# Tuning a nanobody against a DUF2795 protein

Our starting design is a nanobody modeled against a DUF2795 domain-containing protein from Euryarchaeota. All three of its binding loops (CDRs) and part of its framework meet the target.

Target sequence: MTVSSMRGMKESATGGMSKVAGSLQELDPRIIEQITSKINFPASKDNLISQAKESGAPQGLLDTLNQFEDKQYNSQEDIKSEFQKVQQK

Starting nanobody: QVQLVESGGGMVQPGGSLRLSCAASGFTFSDYFMSWVRRAPGKGPEWVSYILDIRGNTLYADSVKGRFTISRDNAKNTLYLQMNSLKPEDTALYYCARIDLGPRGRYYWGQGTQVTVSS

Predicted starting complex, target first:
């Protein structure tokens, strides 16, 4: 039980240059819940990508979905698990 | 090179309002979800709000819901946070963050802008 997932963030204390971002171990689950709240399940990988495109998803999300395992997804929990798996690589 | 520059902070009395801005450069702003994060004295970082841009979706921490509004102007590469009904517990250094959902999941942070709510 930790806030240690936020310990990897780099402090930014210097002027107008952006800081090097730290890796996060864990995505905030509310983001995935919001993204997936209107998905029609079950859904294939291709169907997830199609639904995201139709909703105007940013390219960063589409690129991540392209990394998903090519299988059928049955619930929001399946999507959350897959996001975590992709991000731990 | 990714650059995020926050501004608009200051000192304000309880009940007051402030509008924070974050100027982004060095990347295609519209390709990314954006967020505000704050760090209160003696505490770790807390996610405040997200703007996900899918169907115009936004999220808020329970502690700010109804008082804060996140928005973005993709034509100006700028993220905003309108803060109303400010409370002493909102005192913190507020950071603009770019959310990266990819395999190497990285967050980019600006330098932060200080908000102080005190009578």
């Amino acid at each position: 039980m930790t806030v240690s997932s936020m310990r990897g963030m780099k402090e930014s204390a210097t002027g107008g240059m952006s800081k090097v971002a730290g890796s996060l171990q864990e995505l905030d689950p509310r983001i995935i819940e919001q993204i997936t709240s209107k998905i029609n399940f079950p859904a294939s990988k291709d169907n997830l990508i199609s639904q995201a495109k139709e909703s105007g998803a940013p390219q960063g999300l589409l690129d991540t979905l392209n990394q998903f395992e090519d299988k059928q997804y049955n619930s929001q929990e399946d999507i959350k698990s897959e996001f975590q798996k992709v991000q731990q690589k | 090179q990714v650059q995020l520059v926050e501004s608009g902070g200051g000192m304000v009395q309880p009940g007051g309002s402030l509008r924070l801005s974050c100027a982004a450069s060095g990347f295609t702003f519209s390709d990314y979800f954006m967020s505000w994060v704050r760090r209160a004295p003696g505490k770790g970082p807390e996610w405040v709000s997200y703007i996900l841009d899918i169907r115009g979706n936004t999220l808020y921490a329970d502690s700010v819901k109804g008082r804060f509004t996140i928005s973005r102007d993709n034509a100006k590469n700028t993220l905003y946070l309108q803060m109303n009904s400010l409370k002493p517990e909102d005192t913190a250094l507020y950071y603009c963050a770019r959310i990266d959902l990819g395999p190497r999941g990285r967050y980019y942070w600006g330098q932060g802008t200080q908000v102080t709510v005190s009578s």

Numbering is sequential along each chain. CDR1 and CDR2 sit around target I31, Q34, I35 and P58, CDR3 reaches target L27 and T64, and the framework leans on target M6 and M9. Every structure and binding verdict here is computed, not measured.

Each candidate mutates the parent sequence, meaning the best nanobody so far, and only improvements carry forward.

## Candidate 1: L101P

Binder L101, in CDR3, rests against target L27 and L61, and its backbone hydrogen-bonds to target T64. Does L101P cost us any binding?

Result: Yes, predicted binding falls, and no reliable placement emerges. Proline shortens the hydrophobic reach and constrains the backbone, either of which could hurt.

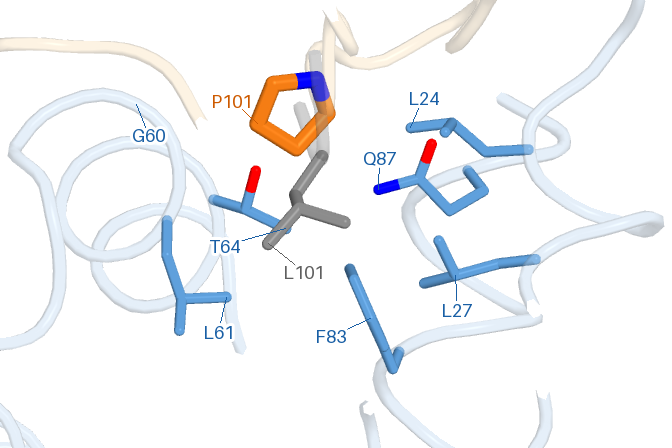
L101P near target L27, L61 and T64, with the old side chain gray, the new one orange and target residues blue. Here and below, any dashes link polar atoms that lie close in one sampled model; the text counts only contacts that most of the models share.

## Candidate 2: I54V+P103A

Binder I54, in CDR2, contacts target I35, A57, P58 and L61, while CDR3's P103 grazes the area around target V86. Does I54V+P103A enhance binding?

Result: No, predicted binding is essentially unaltered. The valine keeps no lasting contact and the alanine meets target K89. New contacts from binder F33 and R55 may compensate.

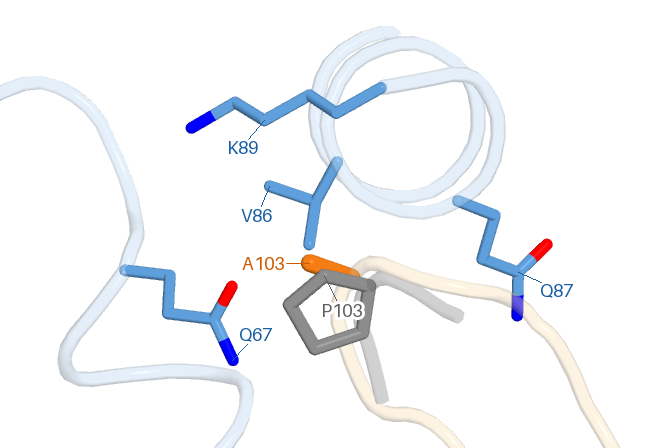
P103A with target Q67, V86, Q87 and K89.

## Candidate 3: L59Q+L101Q

Binder L59, in CDR2, lies against target R30, I31 and Q34, and binder L101 against target L27 and L61. Should L59Q+L101Q be avoided?

Result: Yes, predicted binding drops, leaving the complex uncertain. Polar glutamine probably suits these oily patches poorly, though we cannot separate the two mutations.

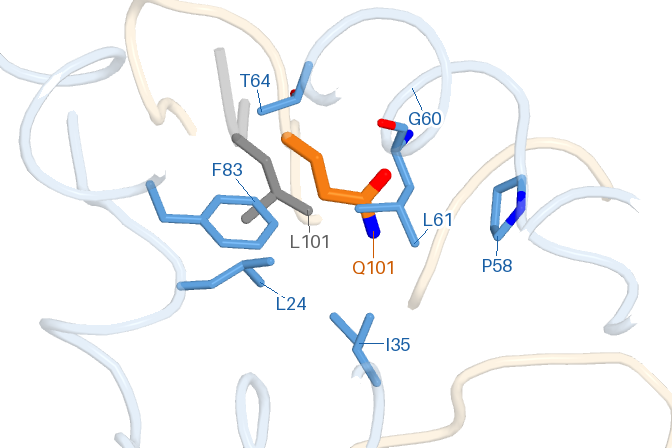
L101Q with target L24, L61, T64 and F83.

## Candidate 4: R104G

Binder R104, in CDR3, only brushes target S23. Does R104G cost us anything?

Result: No, it gains predicted binding and becomes the parent sequence. Backbone hydrogen bonds form from binder G104 to target Q87 and binder Y107 to target G22, while binder L101 loses its bond to target T64. Glycine's flexibility may let the loop settle closer.

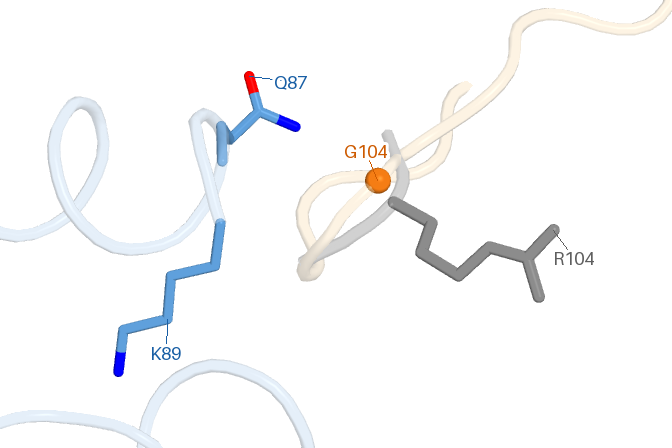
R104G with target Q87 and K89.

## Candidate 5: P103V

Binder P103 now nestles against target Q67 and V86. Does P103V enhance binding?

Result: No, computed binding is about the same. Valine meets target K89 instead, apparently an even trade.

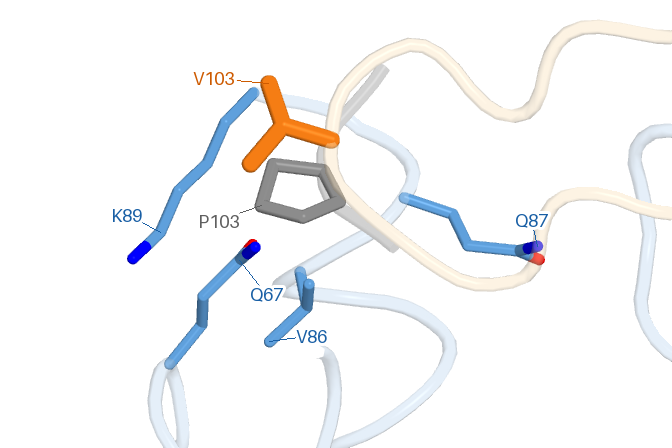
P103V with target Q67, V86, Q87 and K89.

## Candidate 6: R106P

Binder R106, in CDR3, skims target V20 and A21. Should R106P be avoided?

Result: Not necessarily; it is predicted to be neutral. The nanobody shifts and proline meets target R7. The arginine seems to contribute little.

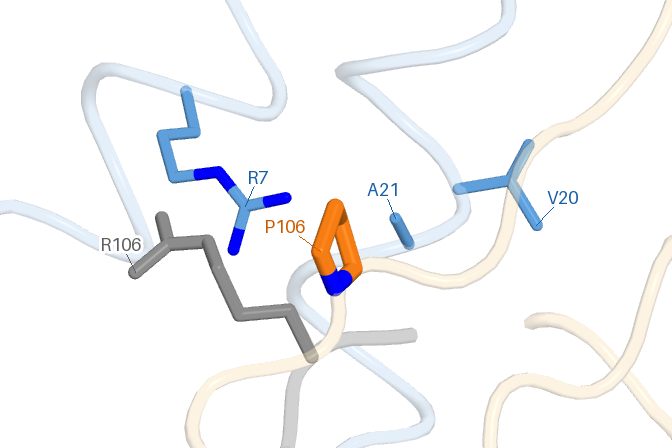
R106P with target R7, V20 and A21.

## Candidate 7: N57Y+Y107V

Binder N57, in CDR2, grazes target Q34, and CDR3's Y107 bonds backbone to backbone with target A21 and G22. Does N57Y+Y107V cost us binding?

Result: Yes, predicted binding weakens, with no dependable arrangement. Branched valine might disturb the backbone pairing, or the new tyrosine might crowd the target's helix.

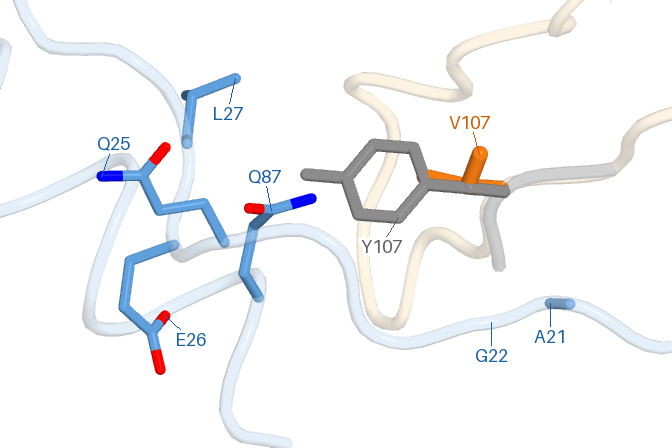
Y107V, laid onto the earlier design's pose, with target A21, G22 and L27.

## Candidate 8: L101D+P103V

Binder L101 now contacts target L27 and F83, with a backbone bond to target Q87. Binder P103 meets target Q67 and V86. Does L101D+P103V enhance binding?

Result: No, it reduces predicted binding, and the placement is unreliable. Since P103V alone is neutral, the likely cause is aspartate's charge among hydrophobic neighbors.

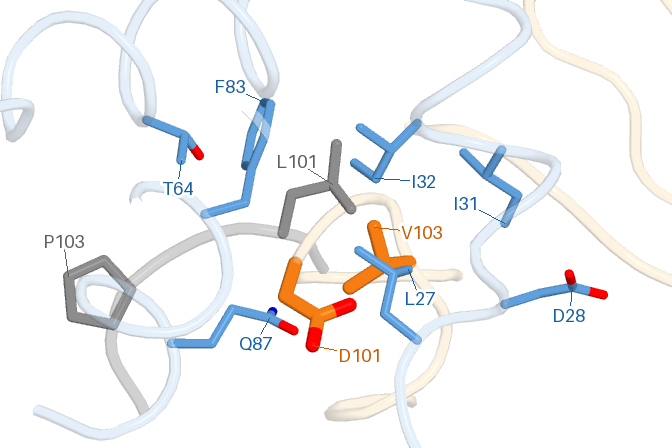
L101D+P103V, laid onto the earlier design's pose, with target L27, F83 and Q87.

## Candidate 9: I54Q+R55H

In CDR2, binder I54 touches target I35 and A57, and binder R55 brushes target K38 and S55. Should I54Q+R55H be avoided?

Result: Not necessarily; the prediction is neutral. Neither new residue holds a contact, though binder N57 gains a hydrogen bond to target Q34. This loop tip appears tolerant.

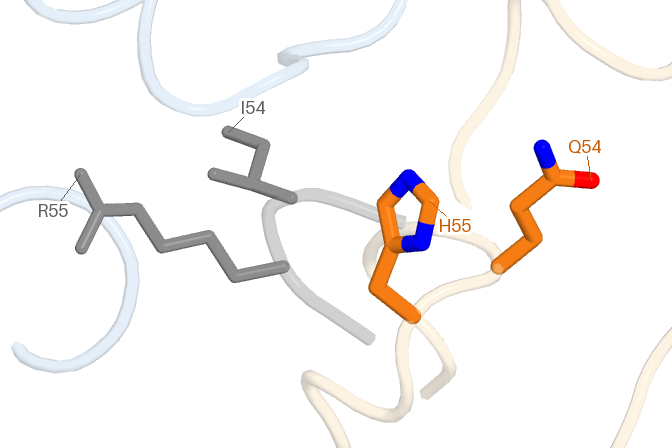
I54Q+R55H, with the old binder laid onto the new pose and no target residue near enough to draw.

## Candidate 10: I54V

Binder I54 still rests on target I35 and A57. Does I54V alone cost us anything?

Result: No cost; predicted binding holds. Valine touches target G56 instead, suggesting that isoleucine's particular contacts are dispensable.

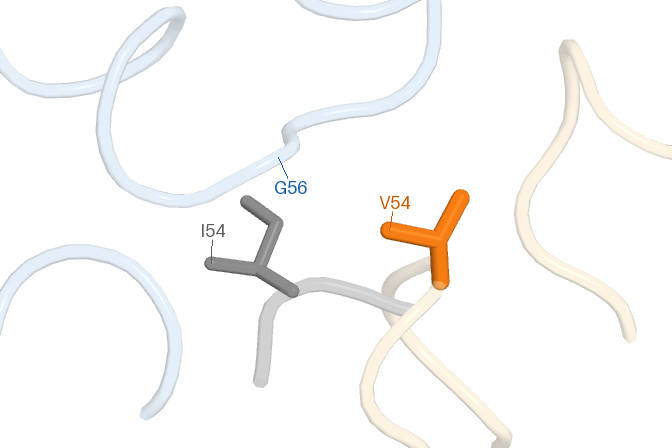
I54V beside target G56, with the old binder laid onto the new pose.

## Candidate 11: F33W+L101H

Binder F33, in CDR1, contacts target I35 and P58, while binder L101 sits against target L27 and F83. Does F33W+L101H enhance binding?

Result: No, it greatly reduces predicted binding, and no convincing complex forms. Losing the leucine fits the earlier setbacks, but tryptophan's bulk may contribute too.

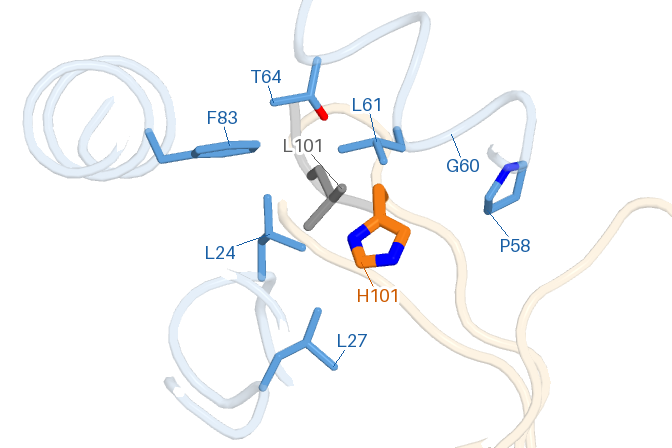
L101H with target L27, L61, T64 and F83.

## Candidate 12: F29V+G105L

Binder F29, in CDR1, has no consistent target contact, and CDR3's G105 just reaches target Q87. Should F29V+G105L be avoided?

Result: No, it boosts predicted binding, and both mutations join the parent sequence. Leucine meets target S23 and L24, while valine stays off the interface. The nanobody shifts, bringing its F33 against target I31 and adding backbone bonds to target G56 and R30. Extra hydrophobic contact plausibly helps, though neither mutation is tested alone.

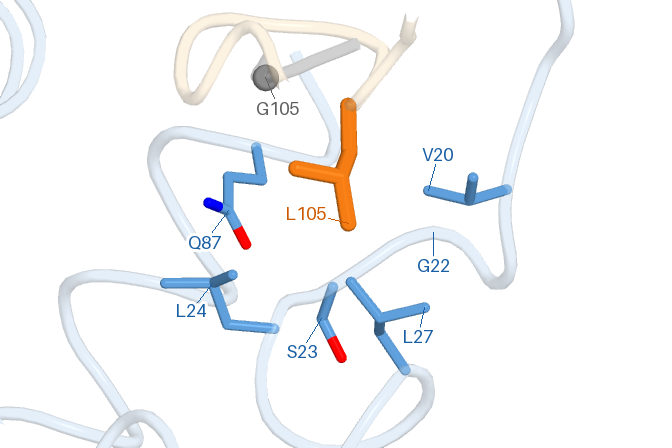
G105L with target S23, L24, L27 and Q87.

## Candidate 13: S30I+Y50H

Binder S30, in CDR1, grazes target P58, and CDR2's Y50 lies against target D28 and I31. Does S30I+Y50H cost us binding?

Result: No, it gains predicted binding, and both mutations carry forward. Isoleucine still only grazes target P58. Histidine keeps tyrosine's contacts and hydrogen-bonds to target D28, which binder W47 now touches too. The smaller ring may fit better beside this acid, but the credit belongs to the pair.

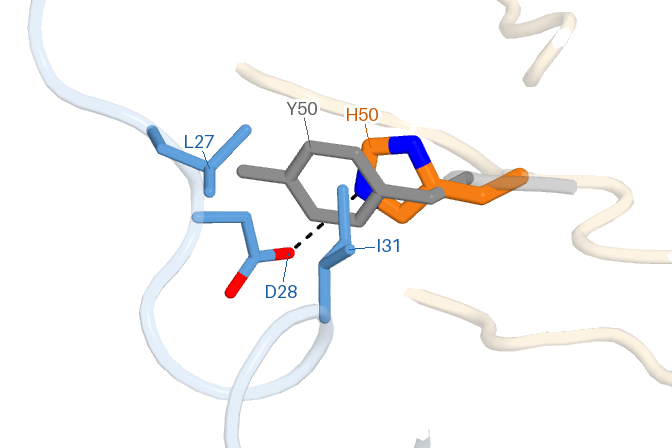
Y50H with target L27, D28 and I31.

## Candidate 14: I54K+P103R

Binder I54 now touches target G56 and P58, with a backbone bond to the glycine. Binder P103 rests on target Q67 and V86. Does I54K+P103R enhance binding?

Result: No, it reduces predicted binding. The nanobody moves, lysine keeps only target G56, and arginine turns to target K89, where like charges may be unfavorable.

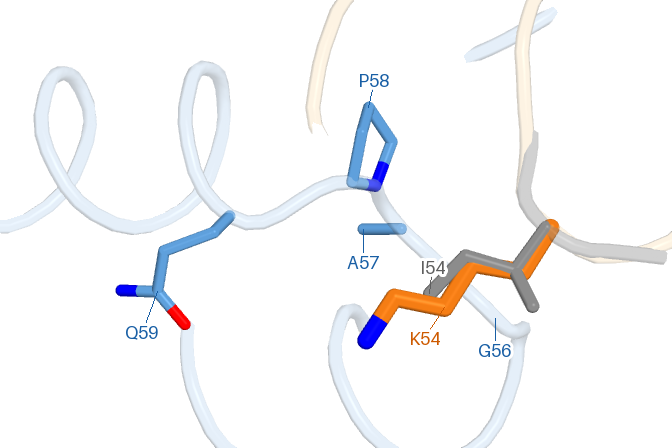
I54K with target G56, A57, P58 and Q59.

## Candidate 15: P103R+Y107K

Binder P103 contacts target Q67 and V86, while binder Y107 now skims target M9, K10, E26 and L27. Should P103R+Y107K be avoided?

Result: Yes, predicted binding drops sharply. In a shifted complex, lysine forms a salt bridge with target E26 and arginine bonds to the backbone of target K89. These attractive contacts do not explain the loss.

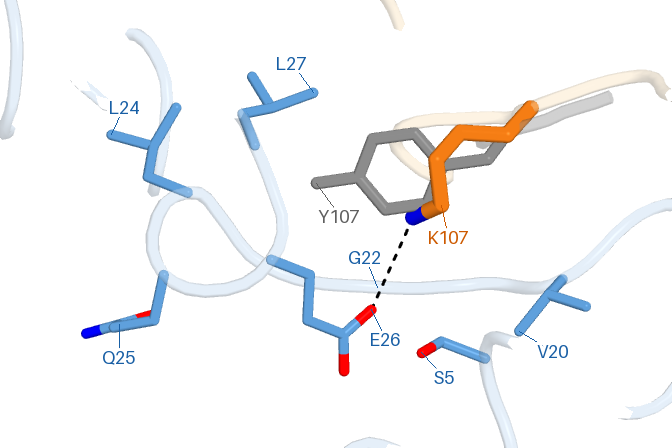
Y107K with target L24, Q25, E26 and L27.

## Candidate 16: H50Y+P103R

Binder H50 bonds to target D28 and touches target I31, and binder P103 meets target Q67 and V86. Does H50Y+P103R cost us anything?

Result: Yes, much predicted binding is lost. Tyrosine keeps the hydrogen bond and arginine again meets target K89, but a shift separates binder W47 from target D28 and binder L59 from target Q34. Any advantage of histidine probably involves more than that bond.

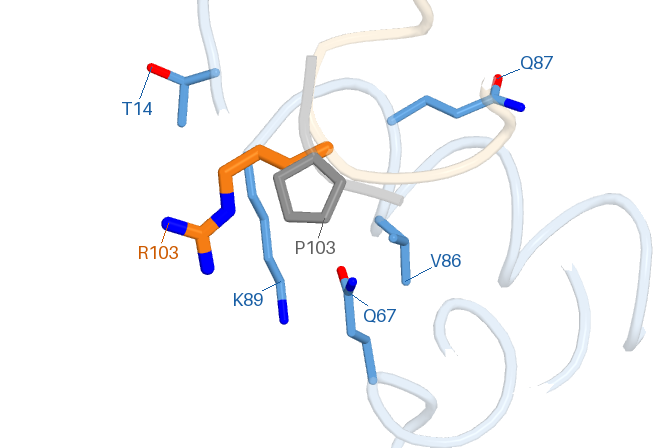
P103R with target Q67, V86, Q87 and K89.

## Candidate 17: L105D

Binder L105 now lies against target L27 and Q87. Does L105D enhance binding?

Result: No, it reduces predicted binding. Aspartate finds no stable partner, the nanobody shifts, and binder G104 loses its bond to target Q87. This site appears to favor a hydrophobic side chain.

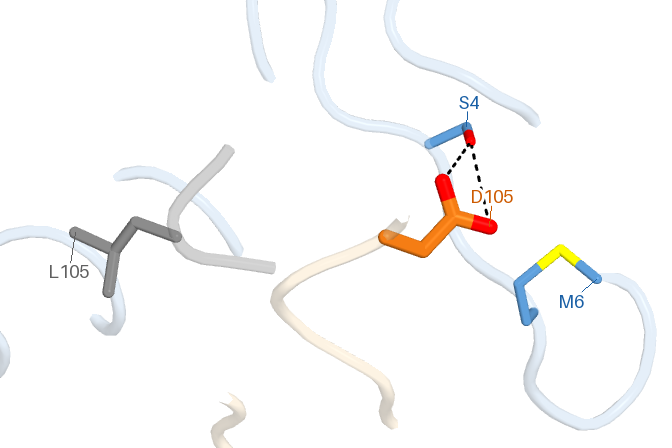
L105D with target S4 and M6, the old binder laid onto the new pose.

## Candidate 18: I54K+Y107K

Binder I54 contacts target G56 and P58, and binder Y107 sits loosely near target E26 and L27. Should I54K+Y107K be avoided?

Result: Not necessarily; it is neutral in the prediction. Binder K54 retains the backbone bond to target G56, and binder K107 remains peripheral. Tolerance of both lysines points to P103R as the likely liability in candidates 14 through 16.

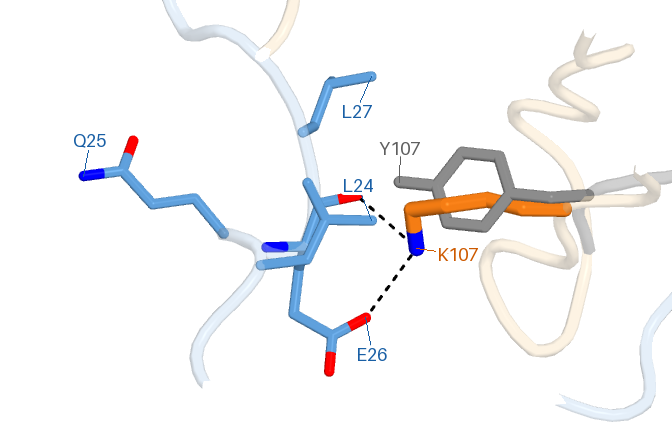
Y107K with target L24, Q25, E26 and L27.

## Candidate 19: D31K

Binder D31, in CDR1, bonds backbone to backbone with target Q59 and G60. Does D31K cost us binding?

Result: Yes, predicted binding declines. Lysine still touches target Q59 but bonds only to target G60. Aspartate may help hold the loop in a suitable shape.

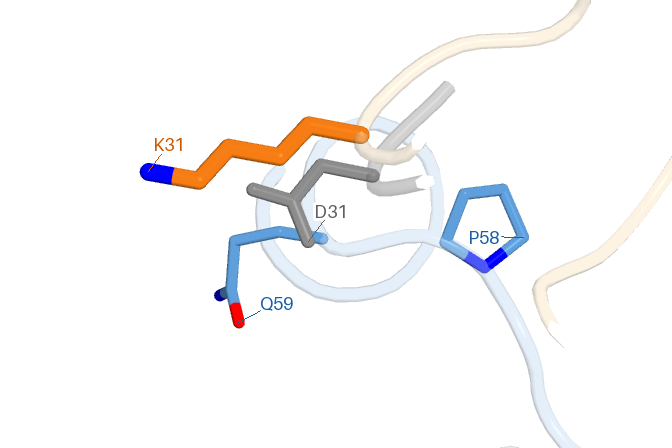
D31K with target P58 and Q59.

## What this target wants

The best design is candidate 13, carrying F29V+S30I+Y50H+R104G+G105L. Its predicted binding is far better than the start's, with moderate confidence in the modeled interface.

Final nanobody: QVQLVESGGGMVQPGGSLRLSCAASGFTVIDYFMSWVRRAPGKGPEWVSHILDIRGNTLYADSVKGRFTISRDNAKNTLYLQMNSLKPEDTALYYCARIDLGPGLRYYWGQGTQVTVSS

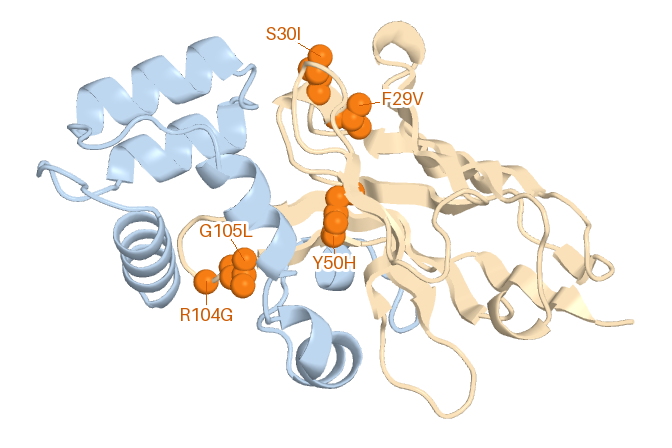
The final complex, with the target pale blue, the binder pale orange and side chains changed from the start as orange spheres.

In CDR3, the predictions favor leucines at binder positions 101 and 105, covering the hydrophobic patch around target L27 and F83. Between them, they favor a compact, uncharged residue at 103 and glycine at 104, whose backbone bonds to target Q87.

Elsewhere, the favored design sets hydrophobic binder F33, L52 and L59 around target I31, a hydrogen-bonding H50 beside target D28, and binder D31 along the backbone of target Q59 and G60. Binder positions 54, 55 and 106 appear more forgiving.

The predictions argue against replacing binder L101, and against arginine at 103, aspartate at 105 or lysine at 31.